# A nanobody against a Gracilibacteria thioredoxin-like protein

An aspartate on a strand of the target placed a negative charge among the largely hydrophobic side chains of this site. The target was a thioredoxin-like fold domain-containing protein from unclassified Candidatus Gracilibacteria, and the binder was a 118-residue nanobody. All structures and effects on binding were computed rather than measured.

Target sequence: MKVKIYGEGAEAQELLDKVNNSLEDLGLSDFMEVEVTMDEELKNSLSISKTPALIIEEEAIDFRDTIFEGIVPSDEEVKSMFISIIGGGGESSGGCSSGSCGTCSTGCH

Starting nanobody: QVQLQESGGGLVQAGGSLRLSCTTSGFTFSIFYMSWFRQAPGEEREFVGRIYPMFDSPRYADSVKGRFTISRDNAKNTFYLQMNSLKTEDTAVYYCAAWEGFIYRYYWGQGTQVTVSS

In silico complex, binder last:
């Protein structure tokens, strides 16, 4: 899973710091790549109109989308986002029939 | 058991407005995101828009930007699609779909027909 921050300057750095702190607190820093970028292809393909924007990419399910743009959420909100993604994405949070994943304890197929 | 049920579809004249509802129930975990899709006869399902409830962060397909608005009623476990300035090209069955905190668990509603007459 890759986290991309589209933007630059103080707000993008603030968001980056919150993302890195949340991943450290959750023990996920080695399993997620974090990148700050101004890639024009990313902006155009996702129609990003505000900065900073946070993008999640998960190749295993062909997922690529802007989760939010134009805000810097609180530390708690960023951490809660990762808990929701990871618990649902790879660590399972229950309900597991869609997309052929057979277990509630993992997000795998 | 998880259920999604769309309502609010119908016949409307071009230039008119319609509000679709997606009522959710039976979810064990929070919904990470909810999407609206549509499918016209003989066509592939088309993305309309998505919302991430945690951030109240909607996204829209280019074909509907400025005309359609996604919102949520937290008290009613209901998501809405407000469709304004409707065109005949918007005629389709509209589906809501939700991702329950688990990447591979994607639930679909039954669909509601929207027909825009000229």
């Amino acid at each position: 899973m890759k986290v991309k921050i589209y933007g630059e300057g103080a707000e993008a750095q603030e968001l980056l710091d919150k993302v890195n702190n949340s991943l450290e607190d959750l023990g996920l820093s080695d399993f997620m790549e974090v990148e700050v970028t101004m890639d024009e292809e990313l902006k155009n393909s996702l129609s990003i109109s505000k900065t900073p924007a946070l993008i999640i990419e998960e190749e295993a399910i062909d997922f690529r989308d802007t989760i939010f743009e134009g805000i810097v959420p609180s530390d708690e909100e960023v951490k809660s986002m990762f808990i929701s993604i990871i618990g649902g994405g790879g660590e399972s949070s229950g309900g597991c029939s869609s997309g052929s994943c057979g277990t509630c304890s993992t997000g795998c197929h | 058991q998880v259920q999604l049920q769309e309502s609010g579809g119908g016949l409307v004249q071009a230039g008119g407005s319609l509000r679709l509802s997606c009522t959710t129930s039976g979810f064990t975990f929070s919904i990470f995101y909810m999407s609206w899709f549509r499918q016209a006869p003989g066509e592939e399902r088309e993305f309309v828009g998505r919302i991430y409830p945690m951030f109240d962060s909607p996204r829209y397909a280019d074909s509907v930007k400025g005309r359609f608005t996604i919102s949520r009623d937290n008290a009613k476990n209901t998501f809405y699609l407000q469709m304004n300035s409707l065109k005949t090209e918007d005629t389709a069955v509209y589906y809501c779909a939700a991702w329950e905190g688990f990447i591979y668990r994607y639930y679909w509603g039954q669909g509601t027909q929207v027909t825009v007459s000229s």

Residues are numbered sequentially along each chain, not by an antibody scheme. At the start, the binder's CDR2 loop met that aspartate, Asp65, and covered the adjacent strand and helix, while CDR3 reached target Ile61. Each mutant was made from the best design so far and compared with it.

## CDR2 and CDR3 on the target's strands

The first mutant had phenylalanine in place of Ser57, glycine in place of Phe102 and leucine in place of Tyr104. Ser57 had hydrogen-bonded to the backbone of target Ile67, Phe102 had grazed target Gly87, and Tyr104 had rested on target Ile61. Together the mutations were predicted to be strongly beneficial, and all were carried forward.

In a shifted pose, Phe57 lay across target Thr66 to Glu69, Gly102 formed a main-chain hydrogen bond with target Ile85, and Leu104 stayed on Ile61. Binder Arg50 and Arg59 also gained hydrogen bonds to the target backbone at Thr66 and Ser47, respectively. Broader packing and a closer CDR3 backbone may both have helped, but the credit could not be divided.

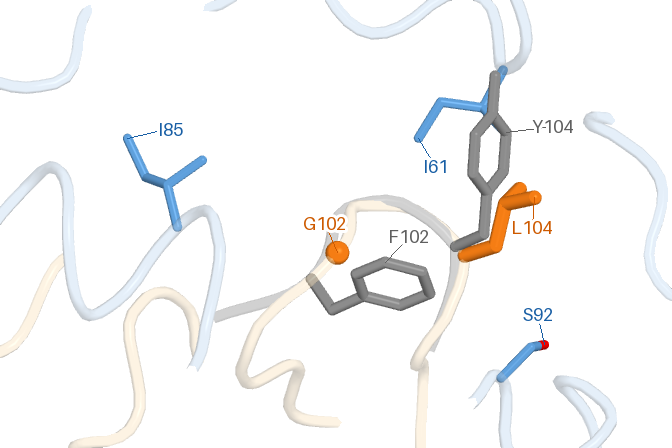
Glycine in place of Phe102 and leucine in place of Tyr104, with old side chains in gray laid onto the new pose, new ones in orange, and target Ile61, Ile85 and Ser92 in blue. These views use one predicted model apiece and draw its polar contacts as dashes; the text counts only contacts that most of the models share.

Next came asparagine in place of Phe57, the ring covering target Thr66 to Glu69. This was predicted to destabilize the complex greatly. No reliable pose emerged, plausibly because a small polar amide could not replace the ring's broad contact with the strand.

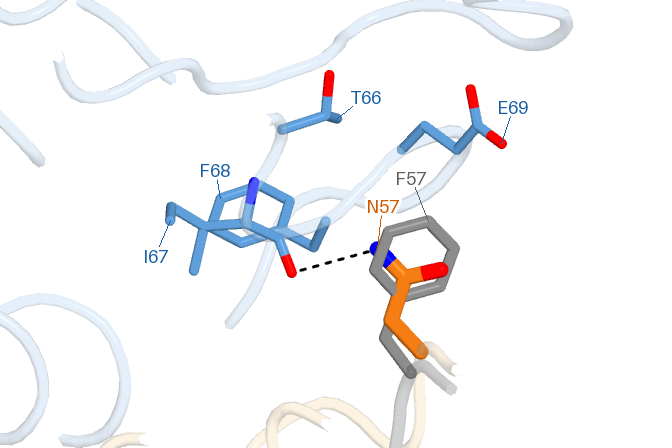
Asparagine in place of Phe57, beside target Thr66, Ile67, Phe68 and Glu69.

Glutamine in place of Tyr106 altered a CDR3 residue that only brushed target Phe63. The mutation was predicted to be highly deleterious, and the binder could not be placed with confidence. So faint a contact did not explain the loss.

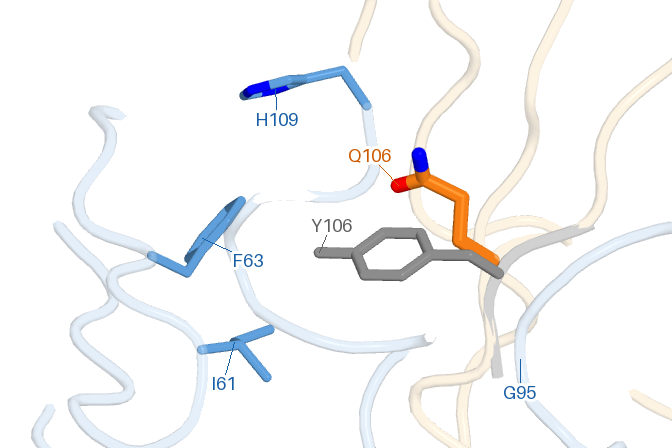
Glutamine in place of Tyr106, laid onto the earlier pose near target Ile61, Phe63 and His109.

## Around target Asp65

Another mutant combined valine in place of Tyr33, tryptophan in place of Tyr52 and asparagine in place of Arg59. Tyr33 had lightly touched target Phe63 and Asp65, while Tyr52 had hydrogen-bonded to Asp65 and leaned on target Ile67. Arg59 had formed a salt bridge with target Glu69 and hydrogen bonds to the backbone of target Leu46 and Ser47. The combination was predicted to destabilize the complex severely and gave no dependable pose. Lost polar contacts were a possible cause, though no single mutation could be blamed.

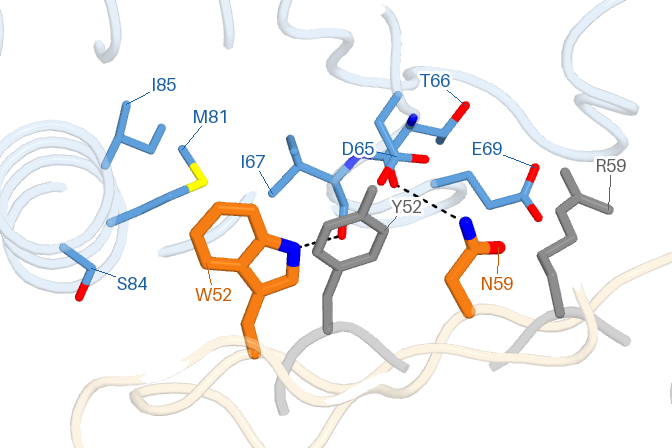
Tryptophan in place of Tyr52 and asparagine in place of Arg59, with target Asp65, Ile67 and Glu69.

Phenylalanine was then put in place of Arg50, which had paired with target Asp65 and hydrogen-bonded to the backbone of target Thr66. The predicted effect was strongly deleterious, and the pose was uncertain. A phenyl ring offers neither charge nor a hydrogen-bond donor, so the aspartate probably lost an important partner.

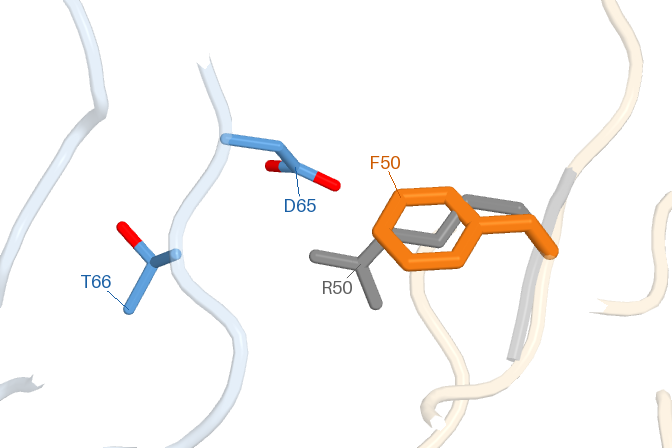
Phenylalanine in place of Arg50, laid onto the earlier pose beside target Asp65 and Thr66.

Lysine in place of Tyr33 changed the CDR1 residue that skimmed target Phe63 and Asp65. It was predicted to stabilize the complex greatly and was kept. The lysine touched the same residues just as lightly, so contacts did not account for the gain, although extra positive charge near Asp65 may have contributed.

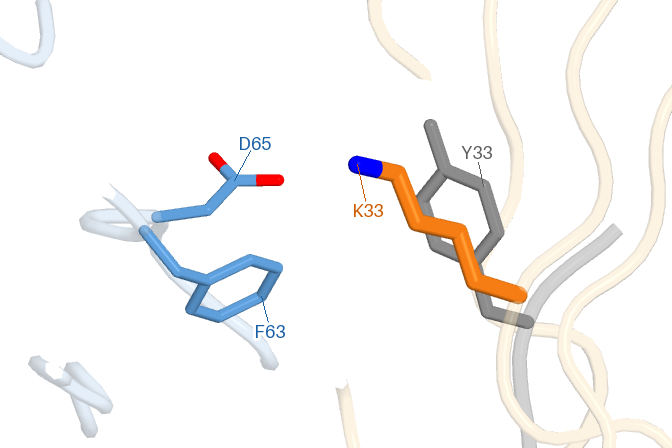
Lysine in place of Tyr33, near target Phe63 and Asp65.

The next mutant carried isoleucine in place of Tyr52, which had hydrogen-bonded to target Asp65 and lain against it and Ile67. This was predicted to be roughly neutral, and tyrosine was retained. Ile52 kept only the Ile67 contact, while binder Lys33 reached target His109. The tyrosine's hydrogen bond thus seemed dispensable, or was offset by the new contact.

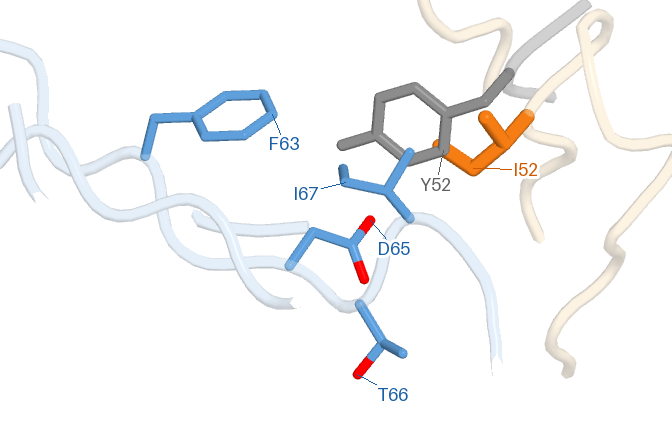
Isoleucine in place of Tyr52, with target Phe63, Asp65, Thr66 and Ile67.

## CDR3 between target Ile61 and the helix end

Alanine in place of Arg59, asparagine in place of Gly101 and valine in place of Leu104 were tried together. Arg59 had engaged target Leu46, Ser47 and Glu69, Gly101 had grazed target Ser84, Ile85 and Gly88, and Leu104 had sat against target Ile61. The set was predicted to be very deleterious, leaving no trustworthy pose. Alanine could not have made the arginine's polar contacts, but either CDR3 mutation might also have mattered.

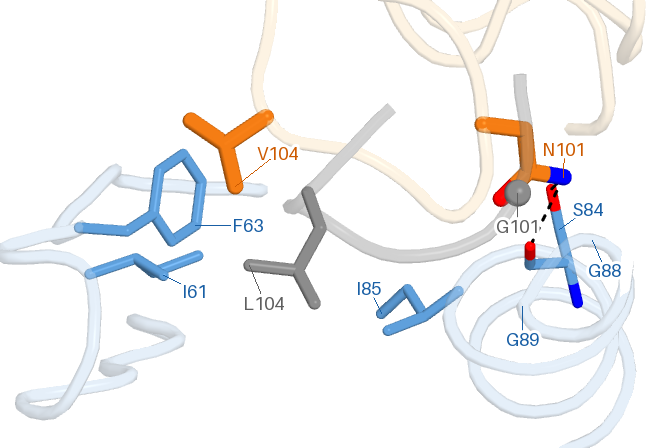
Valine in place of Leu104 and asparagine in place of Gly101, near target Ile61, Ser84 and Ile85.

Histidine in place of Leu104 changed only that partner of target Ile61. A large destabilization was predicted. His104 still met Ile61 and added a hydrogen bond to the backbone of target Ile85, but binder Arg50 lost its hydrogen bond to target Thr66, Phe57 its packing there, and Arg59 its salt bridge. Accommodating the polar ring seemingly came at the expense of CDR2.

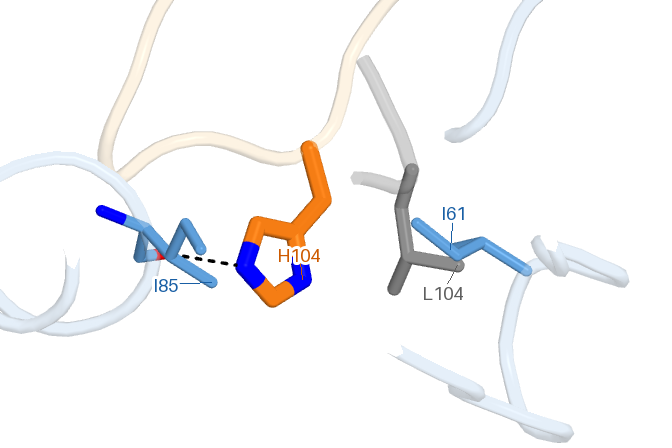
Histidine in place of Leu104, with the old binder laid onto the new pose beside target Ile61 and Ile85.

The following mutant had leucine in place of Phe29, aspartate in place of Tyr52 and tyrosine in place of Gly102. Phe29 had covered target Gly87 and Gly88, Tyr52 had contacted target Asp65 and Ile67, and Gly102 had shared main-chain hydrogen bonds with target Ser84 and Ile85. These mutations were predicted to destabilize the complex sharply, and no pose was convincing. Repulsion between Asp52 and target Asp65 was one possible reason, and crowding at the helix end another.

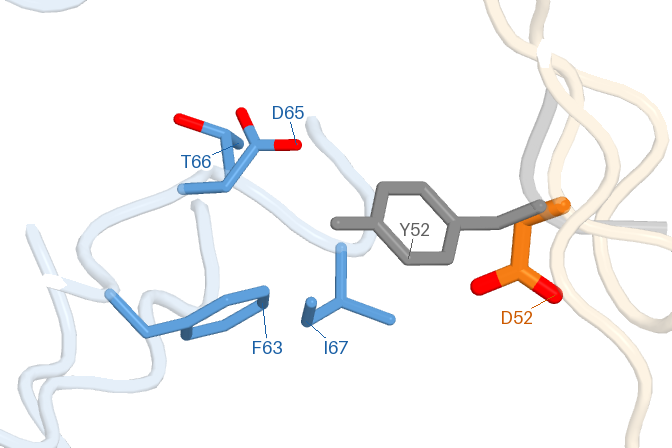
Aspartate in place of Tyr52, laid onto the earlier pose near target Asp65 and Ile67.

Alanine in place of Leu104 shortened the side chain resting on target Ile61. The mutation was predicted to be beneficial and joined the best design so far. Ala104 still reached Ile61, although binder Phe29 lost contact with target Gly87. The contacts gave no clear explanation, but a methyl group may have fitted more easily than leucine or histidine.

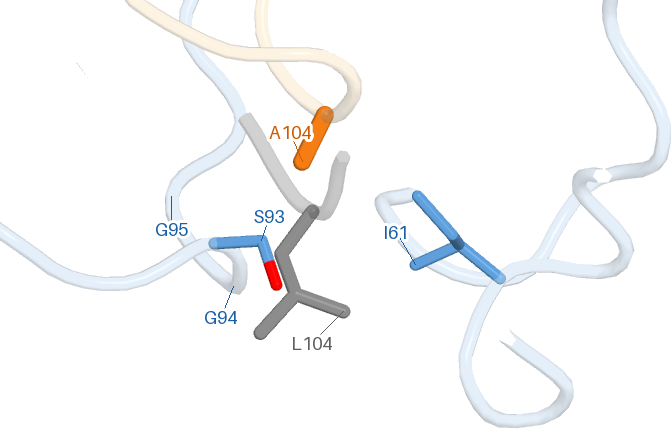
Alanine in place of Leu104, with target Ile61, Ser93, Gly94 and Gly95.

## The target's C-terminal tail

Tyrosine was put back in place of Lys33, which by then lay against the target's terminal His109 and hydrogen-bonded to its backbone. The reversal was predicted to be strongly deleterious. The pose moved, and Tyr33 settled on target Phe63. Despite some new contacts elsewhere, binder Gly102 lost its bond to target Ser84, and Ile103 its packing against target Phe63 and Ile85. Lysine was thus favored in both directions, perhaps because its flexible, charged side chain suited the space near Asp65 and the chain's end.

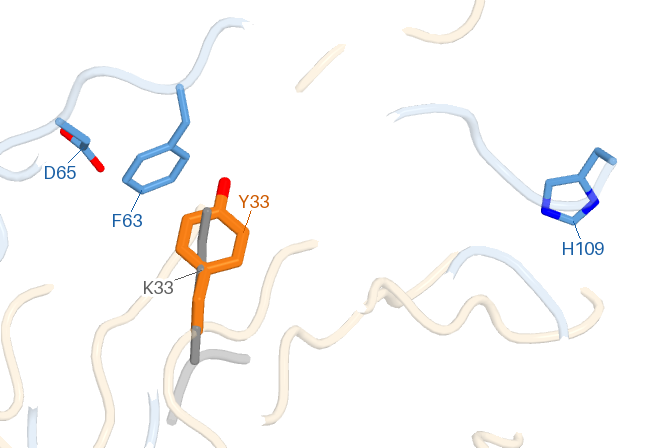
Tyrosine in place of Lys33, near target Phe63, Asp65 and His109.

Asparagine in place of Arg59 was next combined with phenylalanine in place of Arg105 and arginine in place of Tyr106. Arg59 had bonded to target Leu46, Ser47 and Glu69, while Arg105 and Tyr106 had touched the target's tail at Ser97 and Cys101, respectively. The mutant was predicted to form a much less stable complex. None of the new residues held a consistent target contact, and any of those losses could have contributed.

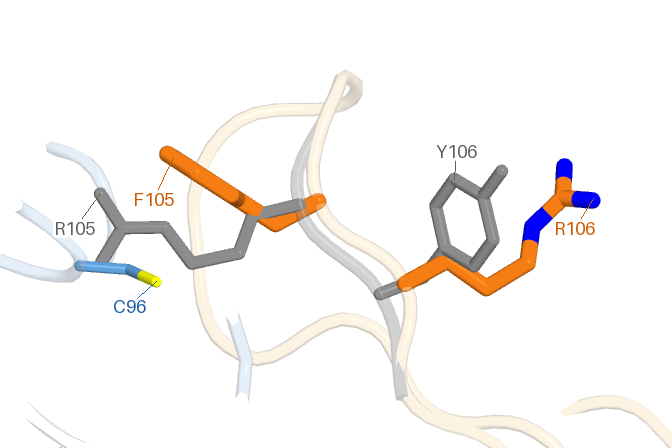
Arginine in place of Tyr106 and phenylalanine in place of Arg105, with the old binder laid onto the new pose near target Cys96.

## CDR2 across the strand and helix

Isoleucine in place of Phe55 replaced a ring nestled among target Ile67, Phe68, Pro73 and Met81. This was predicted to be highly deleterious. In a shifted pose, Ile55 exchanged Ile67 for target Glu77, and binder Phe32, Tyr52 and Phe57 lost packing against target Ile67, Asp65 and Thr66, respectively. Hydrophobicity alone appeared insufficient, as the ring's size and shape probably helped seat the loop.

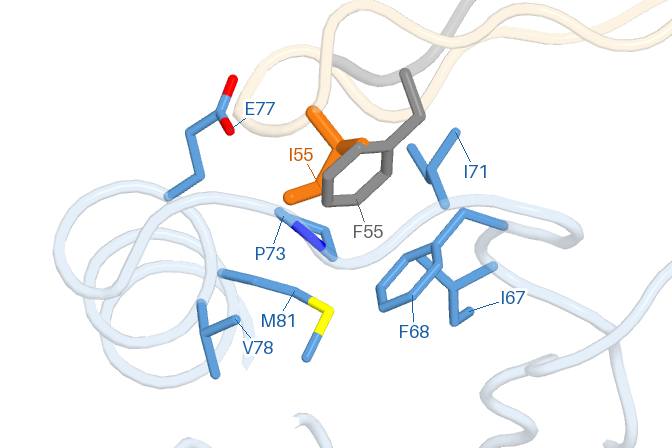
Isoleucine in place of Phe55, among target Ile67, Phe68, Pro73, Glu77 and Met81.

A further mutant carried tryptophan in place of both Tyr52 and Arg59, and phenylalanine in place of Gly102. Tyr52 had met target Asp65 and Ile67, Arg59 had met target Leu46, Ser47 and Glu69, and Gly102 had bonded to the backbone of target Ser84. The mutations were predicted to destabilize the complex greatly, and the binder's position was unresolved. Added bulk and lost polar bonds were plausible causes that could not be separated.

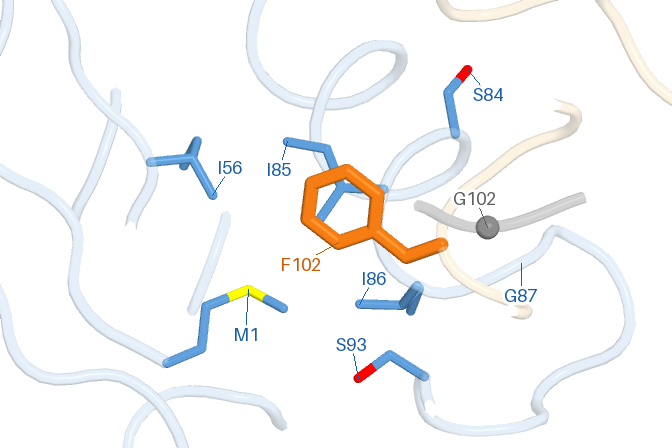
Phenylalanine in place of Gly102, laid onto the earlier pose near target Ser84, Ile85 and Ile86.

Threonine in place of Arg50 put a short polar residue where arginine had bonded to target Asp65 and the Thr66 backbone. It was predicted to be severely deleterious and yielded no reliable pose. Since neither threonine nor phenylalanine could substitute, the position likely needed arginine's charge and reach.

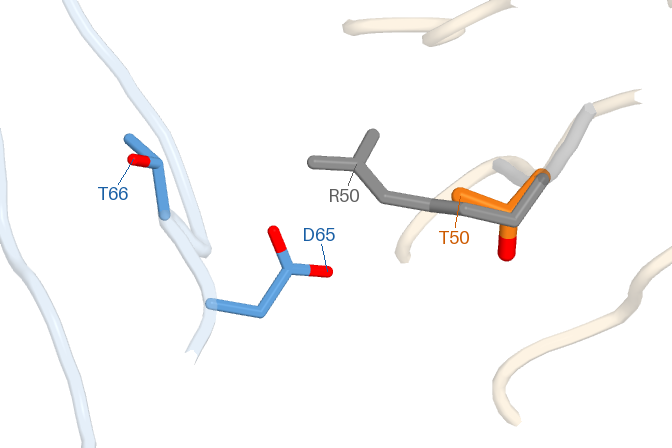
Threonine in place of Arg50, laid onto the earlier pose beside target Asp65 and Thr66.

## The whole interface

The best design overall carried Lys33, Phe57, Gly102 and Ala104. Its interface was modelled with confidence, and it was predicted to bind far better than the start.

Final nanobody: QVQLQESGGGLVQAGGSLRLSCTTSGFTFSIFKMSWFRQAPGEEREFVGRIYPMFDFPRYADSVKGRFTISRDNAKNTFYLQMNSLKTEDTAVYYCAAWEGGIARYYWGQGTQVTVSS

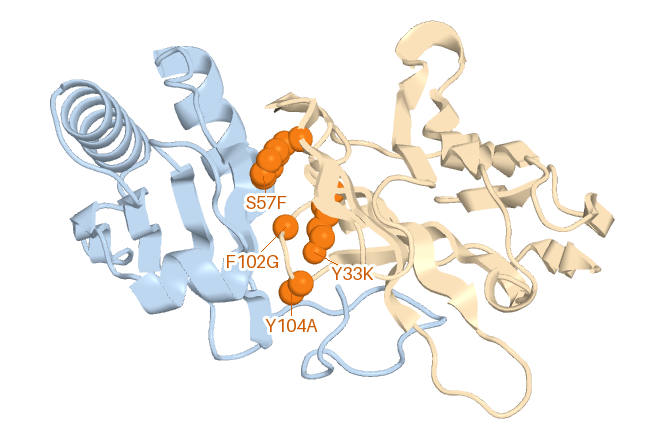
The final complex, with the target in pale blue, the binder in pale orange and side chains differing from the start as orange spheres.

The predictions favored a binder anchored by CDR2, with arginine at 50 facing target Asp65 and phenylalanines at 55 and 57 covering the surface around target Ile67 and Phe68. Binder position 52 accepted tyrosine or isoleucine. Lysine was preferred over tyrosine at 33, alanine over leucine or histidine at 104, and tyrosine over glutamine at 106. Binder Arg59 near target Glu69 and Gly102 at the helix end also looked worth keeping, although both were changed only alongside other residues. The predictions argued against removing the charge at 50, trading either phenylalanine for a smaller side chain and, less certainly, putting an acid beside target Asp65 or a bulky residue at binder position 102.